A surface made largely of loops poses an awkward chemical problem: oily side chains lie among charges and exposed backbone, and a binder must cover the first without leaving the others short of partners. The target here was a peptidoglycan binding-like domain-containing protein from the Parcubacteria group.

Target sequence: MQAGQGSQSQWCHDFYVNLRVGDRGNDVSALQHALNLDLGQIVEETGYFGEDTASAVTGLQEKYRGEILTPNGLRYGTGFAGSSTRKKLNQLYGCGVELPYSTPMPPYPTPYPTPFPTPPPINN

Starting minibinder, 72 residues: MSKFYKRLIERNPEEFREFLNKHRKELEETKDIPEALYKIIPDPNSQKGMLLYNVLAAMTLEELRKLMKKLQ

Backbone model:
């Protein structure tokens, strides 16, 4: 574990990719940890983005609605960790003073989980 | 379609109505919803883009046609 870059805190994470219901892996575990740090212990840190994680993301988005929702013309939290949500999370819990210029996966047809009953890839 | 996604439509009816009406012809003609959405959503990684893509891409064609009727 490497944490504490840029602060006395021992934990940090850079959220480079969008996260949503069905995702798995270390980015999801980090999201769950960040949600628990910011909102109180509200989700289990399973590494699986279930509906409980989506509800917690919704709560984060509504807490920071002025930065996440209002600029996107949204009234309610969506439960998807999109670009504005990731920007706020990186401001609060990011590891570096500079955000990476780009992730390898911005505005492209990522391997979107299809709406088909295909399990998400194992990426963690 | 999940209850979570149905709730998102109910909470964001104007966003979905506006998008469906703007792109009605493309969405009525498609046989591959994810492919059509990729072509017409300008920023699928944005908060609104993720909302529109993930909810609509999870639909069957029948569900999409029903929604487009409902939200005219």

Every structure and outcome here was computed, and none was measured at the bench. Substitutions always refer to the binder, and each variant was compared with the parent, the best design up to that point.

With p.Asn12His/p.Leu37Tyr, predicted affinity climbed. In the first helix, Asn12 had only grazed the target's Leu74, whereas histidine packed against target Tyr76 and hydrogen-bonded to the Gly77 backbone. A polar ring suits such a loop, although Tyr37, which made no steady contact, may also have contributed. Both substitutions were kept.

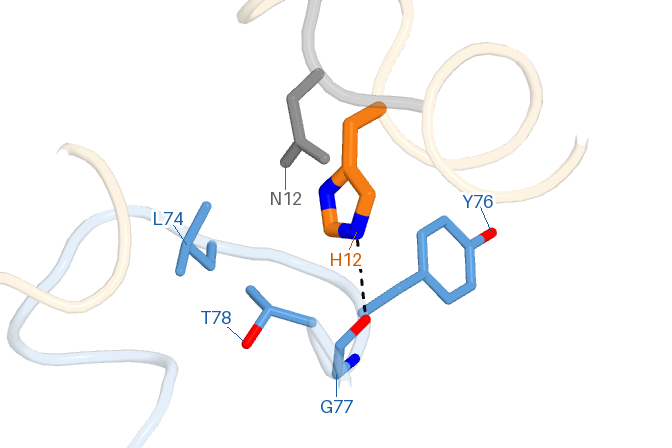
p.Asn12His beside target Leu74, Tyr76, Gly77 and Thr78, with the old side chain gray, the new one orange and the target blue. Throughout, dashed lines are the polar contacts of just the one model drawn; the description keeps to bonds found in a majority of the models.

Under p.Glu14Ser/p.Glu15Asp/p.Pro44Ala/p.Leu51Phe, modelled affinity moved downward. The parent's Glu15 had rested on target Leu74, and Leu51, in the third helix, on Thr78. Shortening one and enlarging the other may have spoiled the fit, but no reliable pose emerged to check.

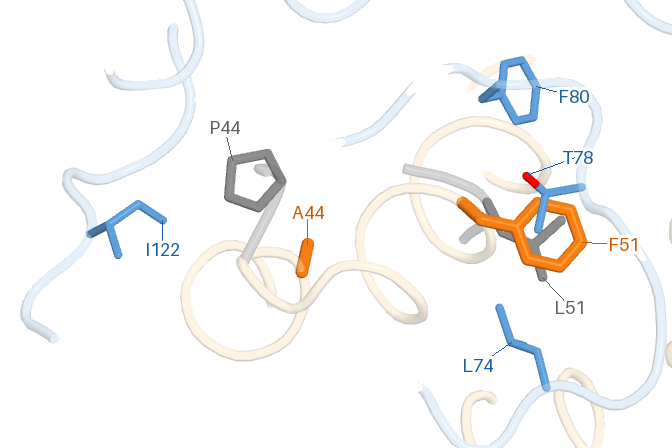
p.Leu51Phe and p.Pro44Ala laid onto the parent's pose, near target Leu74, Thr78 and Phe80.

What p.Tyr5Thr/p.Leu51Ala produced was much weaker predicted binding. Tyr5 had brushed the target's Val21 and Phe80, while Leu51 covered Thr78. The binder's placement became uncertain, plausibly because both smaller residues withdrew nonpolar surface.

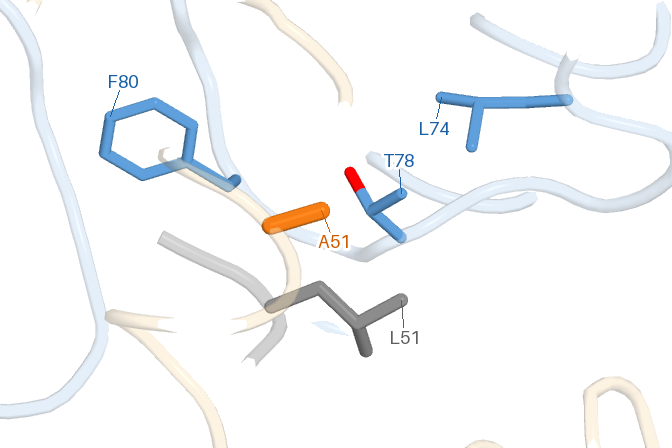
p.Leu51Ala near target Leu74, Thr78 and Phe80.

The pair p.Leu8Val/p.Glu15Gln was unfavorable for computed binding. Leu8 had lain against target Thr78 and Phe80, and Glu15 against Leu74. Valine's shorter reach or the lost charge could have mattered, but the pose was too uncertain to say.

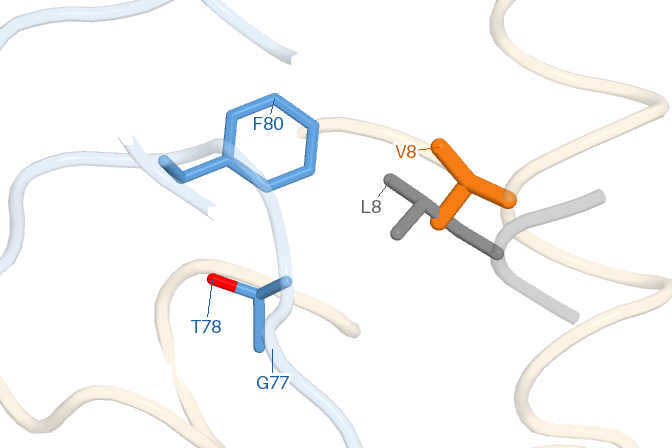
p.Leu8Val near target Gly77, Thr78 and Phe80.

The bottom line on p.Gln47Glu was greatly improved predicted binding. Gln47, early in the third helix, had already hydrogen-bonded to the target's Thr78, Thr85 and nearby backbone. Glutamate bonded to the backbone of Gly82, Ser84 and Thr85 and to the Thr85 side chain, still packing on Ile68. A target helix begins here, and its exposed NH groups and partial positive charge probably favor a carboxylate over an amide. This variant became the parent.

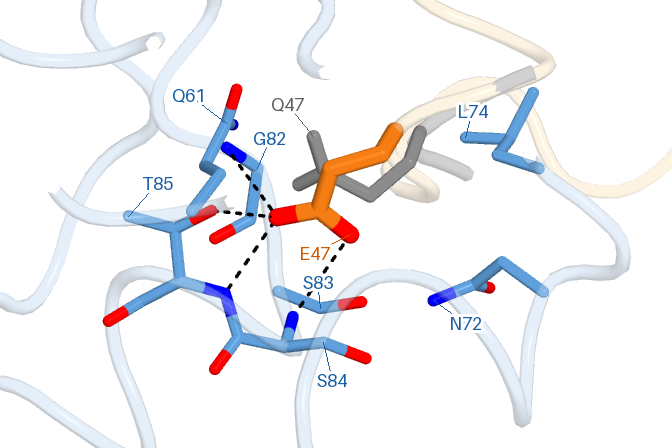
p.Gln47Glu with target Gln61, Asn72, Leu74 and Gly82 through Thr85.

Where p.Asn54Asp was made, predicted affinity slipped. Asn54 had packed on target Phe80; aspartate instead formed a salt bridge with Arg20, and the binder's Glu47 lost touch with Ile68. The ion pair perhaps failed to repay the lost packing and the cost of stripping water from a charge.

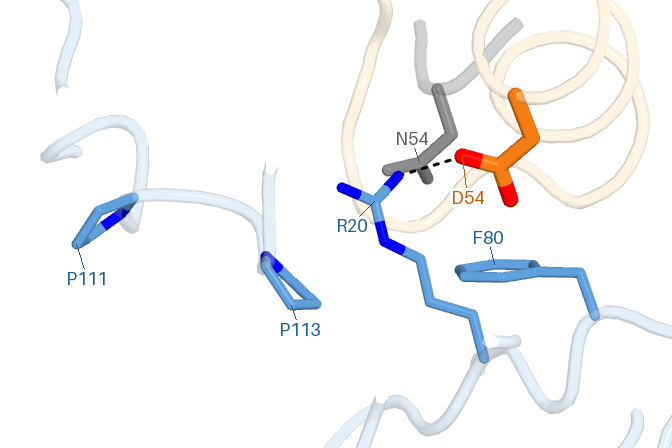
p.Asn54Asp with target Arg20, Phe80, Pro111 and Pro113.

Under p.Glu15Gln/p.Tyr38Ile, expected affinity dropped steeply. Glu15 had contacted target Leu74, and Tyr38, in the second helix, had leaned on Pro109. Aromatic rings pack well against proline, but with no dependable pose, neither substitution could be singled out.

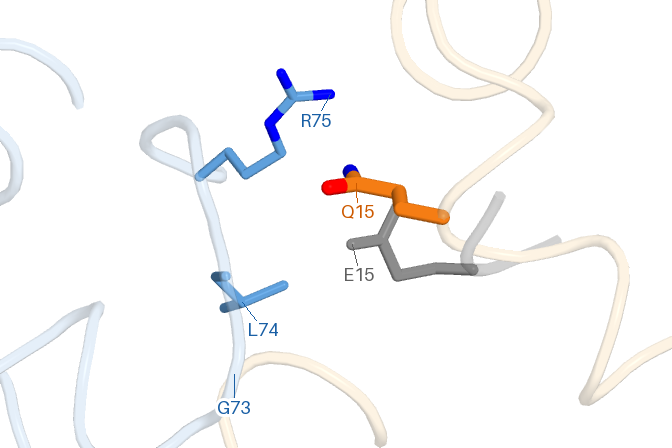
p.Glu15Gln laid onto the parent's pose, beside target Gly73, Leu74 and Arg75.

The set p.Tyr5Leu/p.Arg11Asn/p.Asn45Asp/p.Met50Tyr produced weaker modelled binding. Asp45 gained a salt bridge to target Arg86, and Tyr50 added contacts with Leu19 and Ala81. However, position 11 lost its salt bridge to target Glu62, and position 5 left Phe80 for Phe116. Those losses may have outweighed the gains.

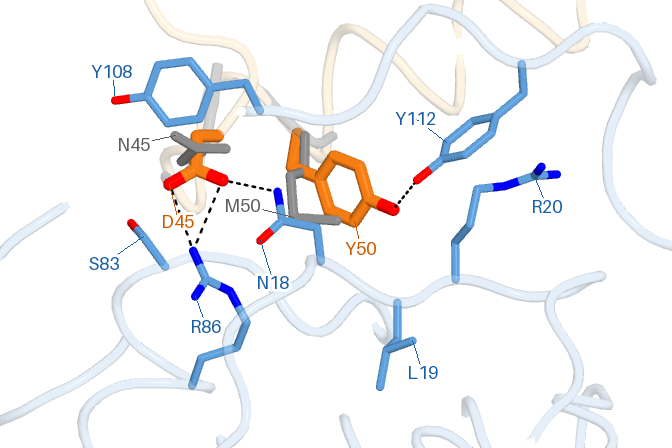
p.Met50Tyr and p.Asn45Asp near target Asn18, Leu19, Arg20, Ser83 and Arg86.

For predicted binding, p.Tyr38Phe/p.Glu47Thr was strongly unfavorable. Short, neutral threonine engaged target Asn72 and Leu74 in place of glutamate's hydrogen-bond network. Position 38 also left target Pro109, and the binder shifted, losing the backbone bond from its Asn45 to Ser83. The vanished carboxylate was the likelier cause.

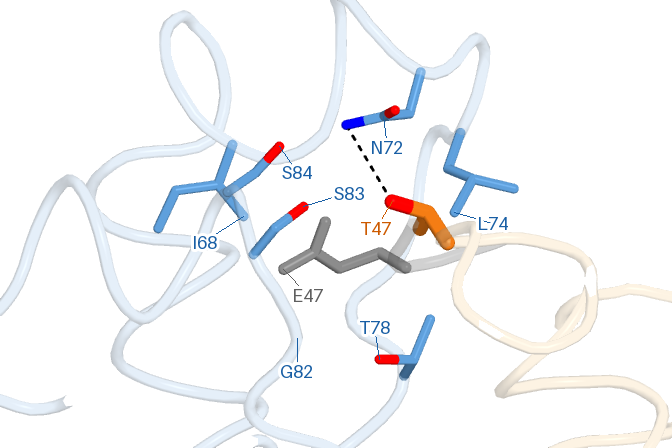
p.Glu47Thr with target Ile68, Asn72, Leu74 and Gly82 through Ser84.

The verdict on p.Lys31Glu was essentially unaffected predicted binding. This loop position made no lasting target contact with either charge, and the parent stayed.

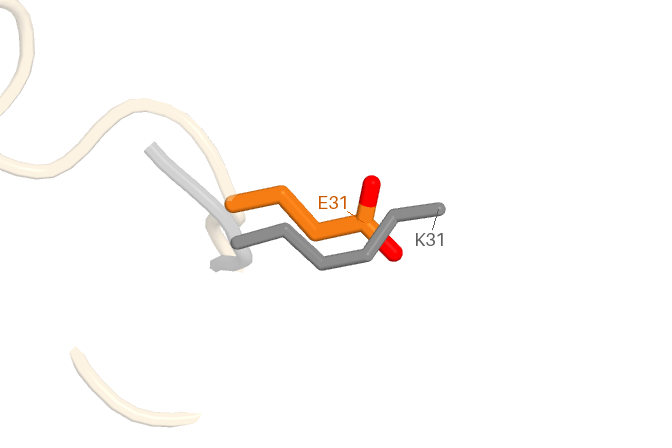
p.Lys31Glu, with no target residue close enough to draw.

With p.Phe4Tyr/p.Glu14Asn, computed affinity was roughly preserved. Tyrosine covered the same target residues as phenylalanine, Val21, Glu51 and Ala54, and position 14 still only skimmed Arg75. The extra hydroxyl seemed tolerated, but the variant was not kept.

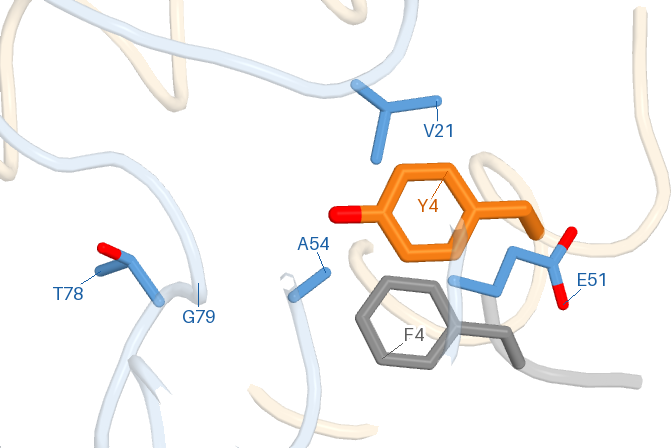
p.Phe4Tyr near target Val21, Glu51 and Ala54.

Under p.Tyr5Phe/p.Pro44Gln/p.Asn45Glu/p.Leu51Ser, predicted affinity fell sharply, and no convincing pose remained. The parent's Tyr5 had touched target Phe80, Asn45 had bonded to Asn18 and Ser83, and Leu51 had covered Thr78. Small, polar serine was a plausible culprit, though it was not isolated.

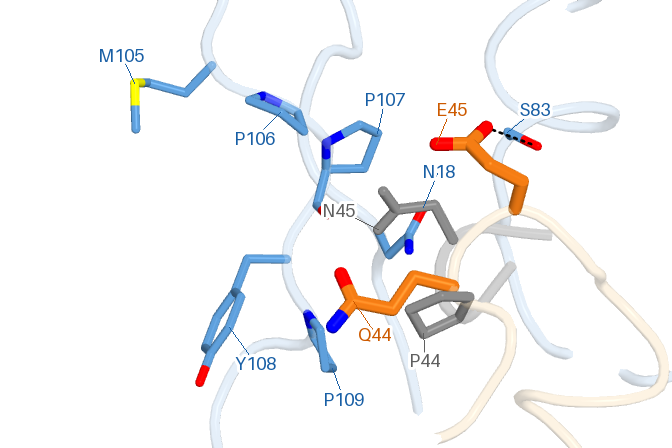
p.Asn45Glu and p.Pro44Gln near target Asn18, Ser83 and Met105 through Pro109.

What p.Pro13Arg/p.Ile33Leu/p.Asn45Asp/p.Leu52Phe produced was tighter predicted binding. In the loop before the third helix, Asp45 retained asparagine's hydrogen bonds to target Asn18 and the Ser83 backbone. The other three positions had no steady target contact before or after, so the contacts did not explain the gain. All four substitutions were carried forward.

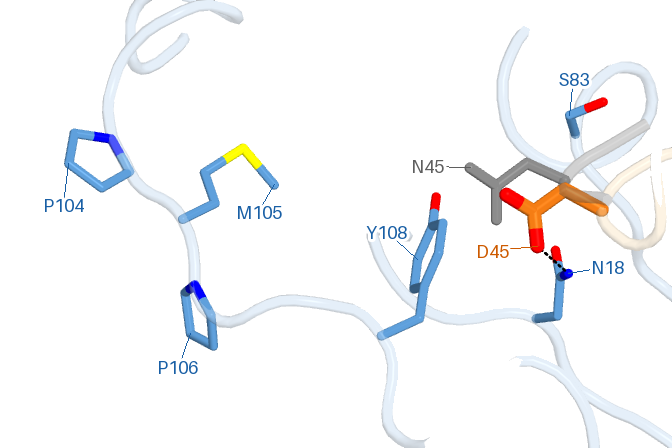
p.Asn45Asp with target Asn18, Ser83 and Tyr108.

The combination p.Arg11Leu/p.Glu15Trp/p.Glu47Thr/p.Met50Val was very unfavorable for modelled binding and gave no trustworthy pose. It removed Arg11's charge opposite target Glu62 and the Glu47 carboxylate, and shortened the side chain lying on target Asn18 and Phe80. Several losses probably compounded.

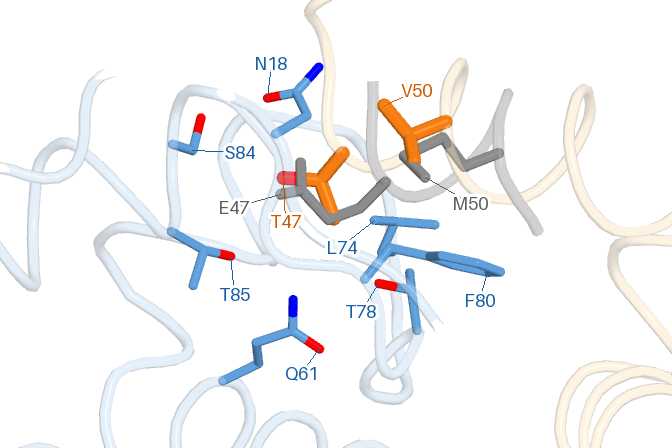
p.Glu47Thr and p.Met50Val near target Asn18, Phe80, Ser84 and Thr85.

The bottom line on p.Phe4Gly/p.Glu15Ser/p.Lys48Leu/p.Ala57Asn was little change in predicted binding. Glycine gave up most of Phe4's packing, Leu48 stayed on target Leu74 without lysine's bond to the Gly73 backbone, and Asn57 left Phe116. These contacts may have been dispensable, or the accompanying shift in pose may have compensated. The parent was retained.

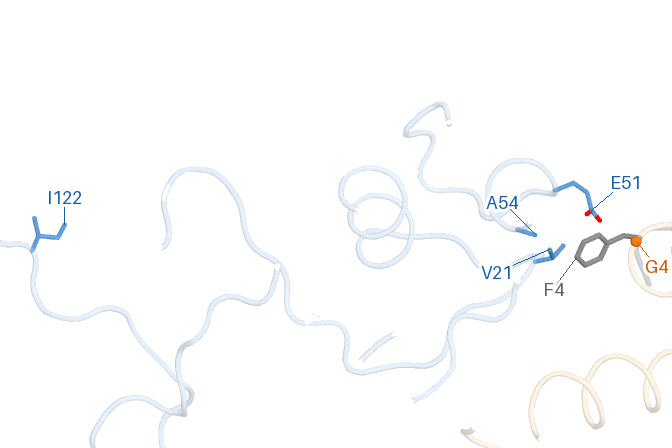
p.Phe4Gly near target Val21, Glu51 and Ala54.

Where p.Glu47Tyr/p.Ala58Val was made, expected affinity plunged. Tyrosine hydrogen-bonded to target Gln61 and packed among Ile68, Leu69, Asn72, Leu74 and Thr78, but abandoned glutamate's backbone partners as the binder shifted. Position 58 made no steady contact either way. Broader packing apparently could not replace the polar network.

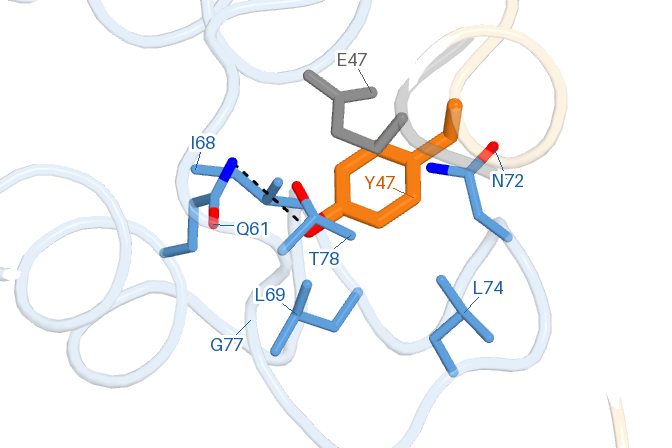
p.Glu47Tyr among target Gln61, Ile68, Leu69, Asn72, Leu74 and Thr78.

Under p.Ser2Trp, predicted affinity scarcely moved. Serine had made no regular contact, while tryptophan reached target Pro120. A contact between the binder's tip and a probably flexible tail may be worth little, and it was not adopted.

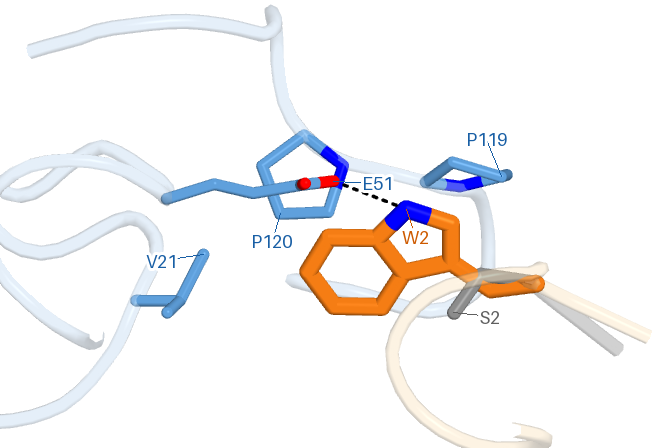
p.Ser2Trp, with the parent laid onto the new pose, near target Pro119 and Pro120.

What p.Leu8Lys produced was nearly unaltered computed binding. Packing on target Thr78 and Phe80 gave way to a hydrogen bond with the Thr78 backbone, and the pose shifted, letting binder Glu15 bond to the Arg75 backbone. The new polar contacts perhaps balanced the loss, and the parent stayed.

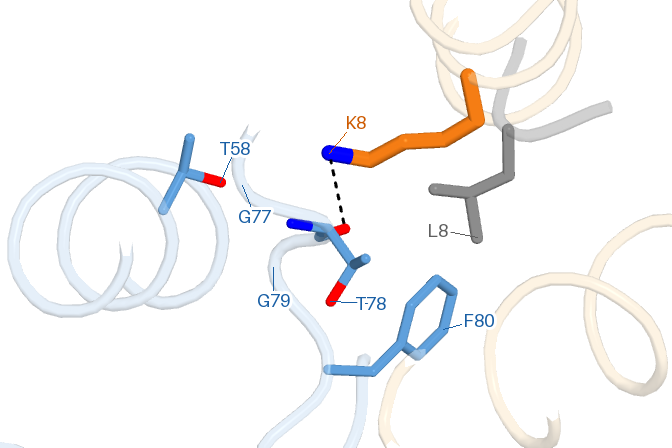
p.Leu8Lys near target Thr58, Thr78 and Phe80.

For predicted binding, p.Glu47Ala was unfavorable. Alanine merely touched target Asn72, the bonds to Gly82, Ser84 and Thr85 disappeared, and the binder moved. As a lone substitution, it supported the inference that the carboxylate anchored the pose.

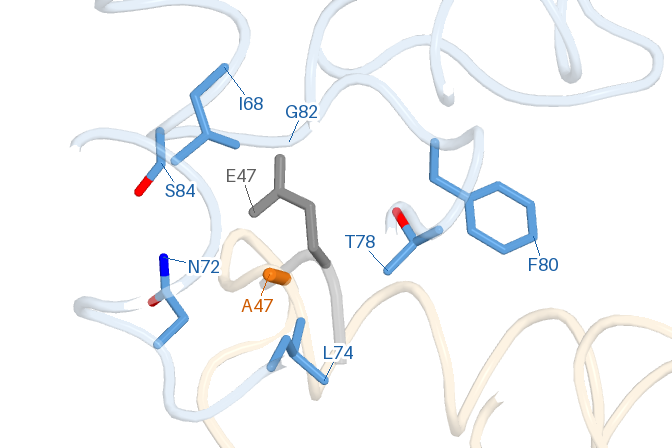
p.Glu47Ala near target Ile68, Asn72, Gly82 and Ser84.

The best design therefore carried p.Asn12His/p.Pro13Arg/p.Ile33Leu/p.Leu37Tyr/p.Asn45Asp/p.Gln47Glu/p.Leu52Phe. It had a confidently modelled interface and far better predicted binding than the start.

Final sequence: MSKFYKRLIERHREEFREFLNKHRKELEETKDLPEAYYKIIPDPDSEKGMLFYNVLAAMTLEELRKLMKKLQ

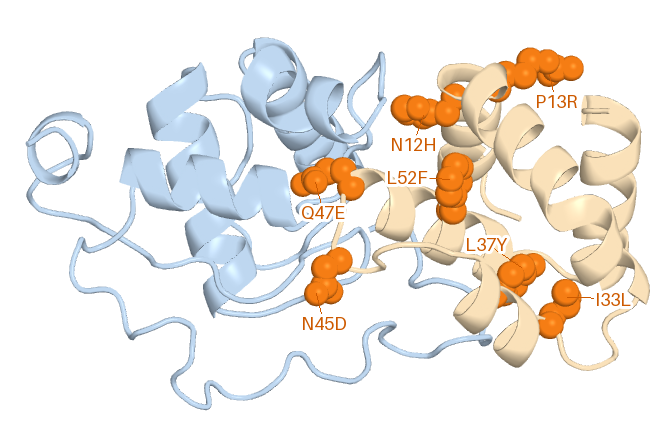
The final complex, target pale blue and binder pale orange, with side chains that differ from the start as orange spheres.

Above all, the predictions favored glutamate at binder position 47, facing the target's backbone at Gly82, Ser84 and Thr85. Glutamine and alanine did worse there, as did combinations containing threonine or tyrosine. Nearby, the favored designs used Asp45 or Asn45 to hydrogen-bond with target Asn18, and covered target Thr78 and Phe80 with Tyr5, Leu8, Met50, Leu51 and a neutral Asn54. Along the first helix, they paired Arg11 with target Glu62 and set the polar ring of His12 against Tyr76 and Gly77.

The predictions argued against aspartate at binder position 54 and, less directly, against replacing Leu51 or Arg11, which were only changed alongside other residues. Positions 2, 4 and 31 looked permissive, and position 8 accepted lysine. Extra contacts alone were a poor guide: the modelled target favored a well-placed carboxylate with the packing around it left intact.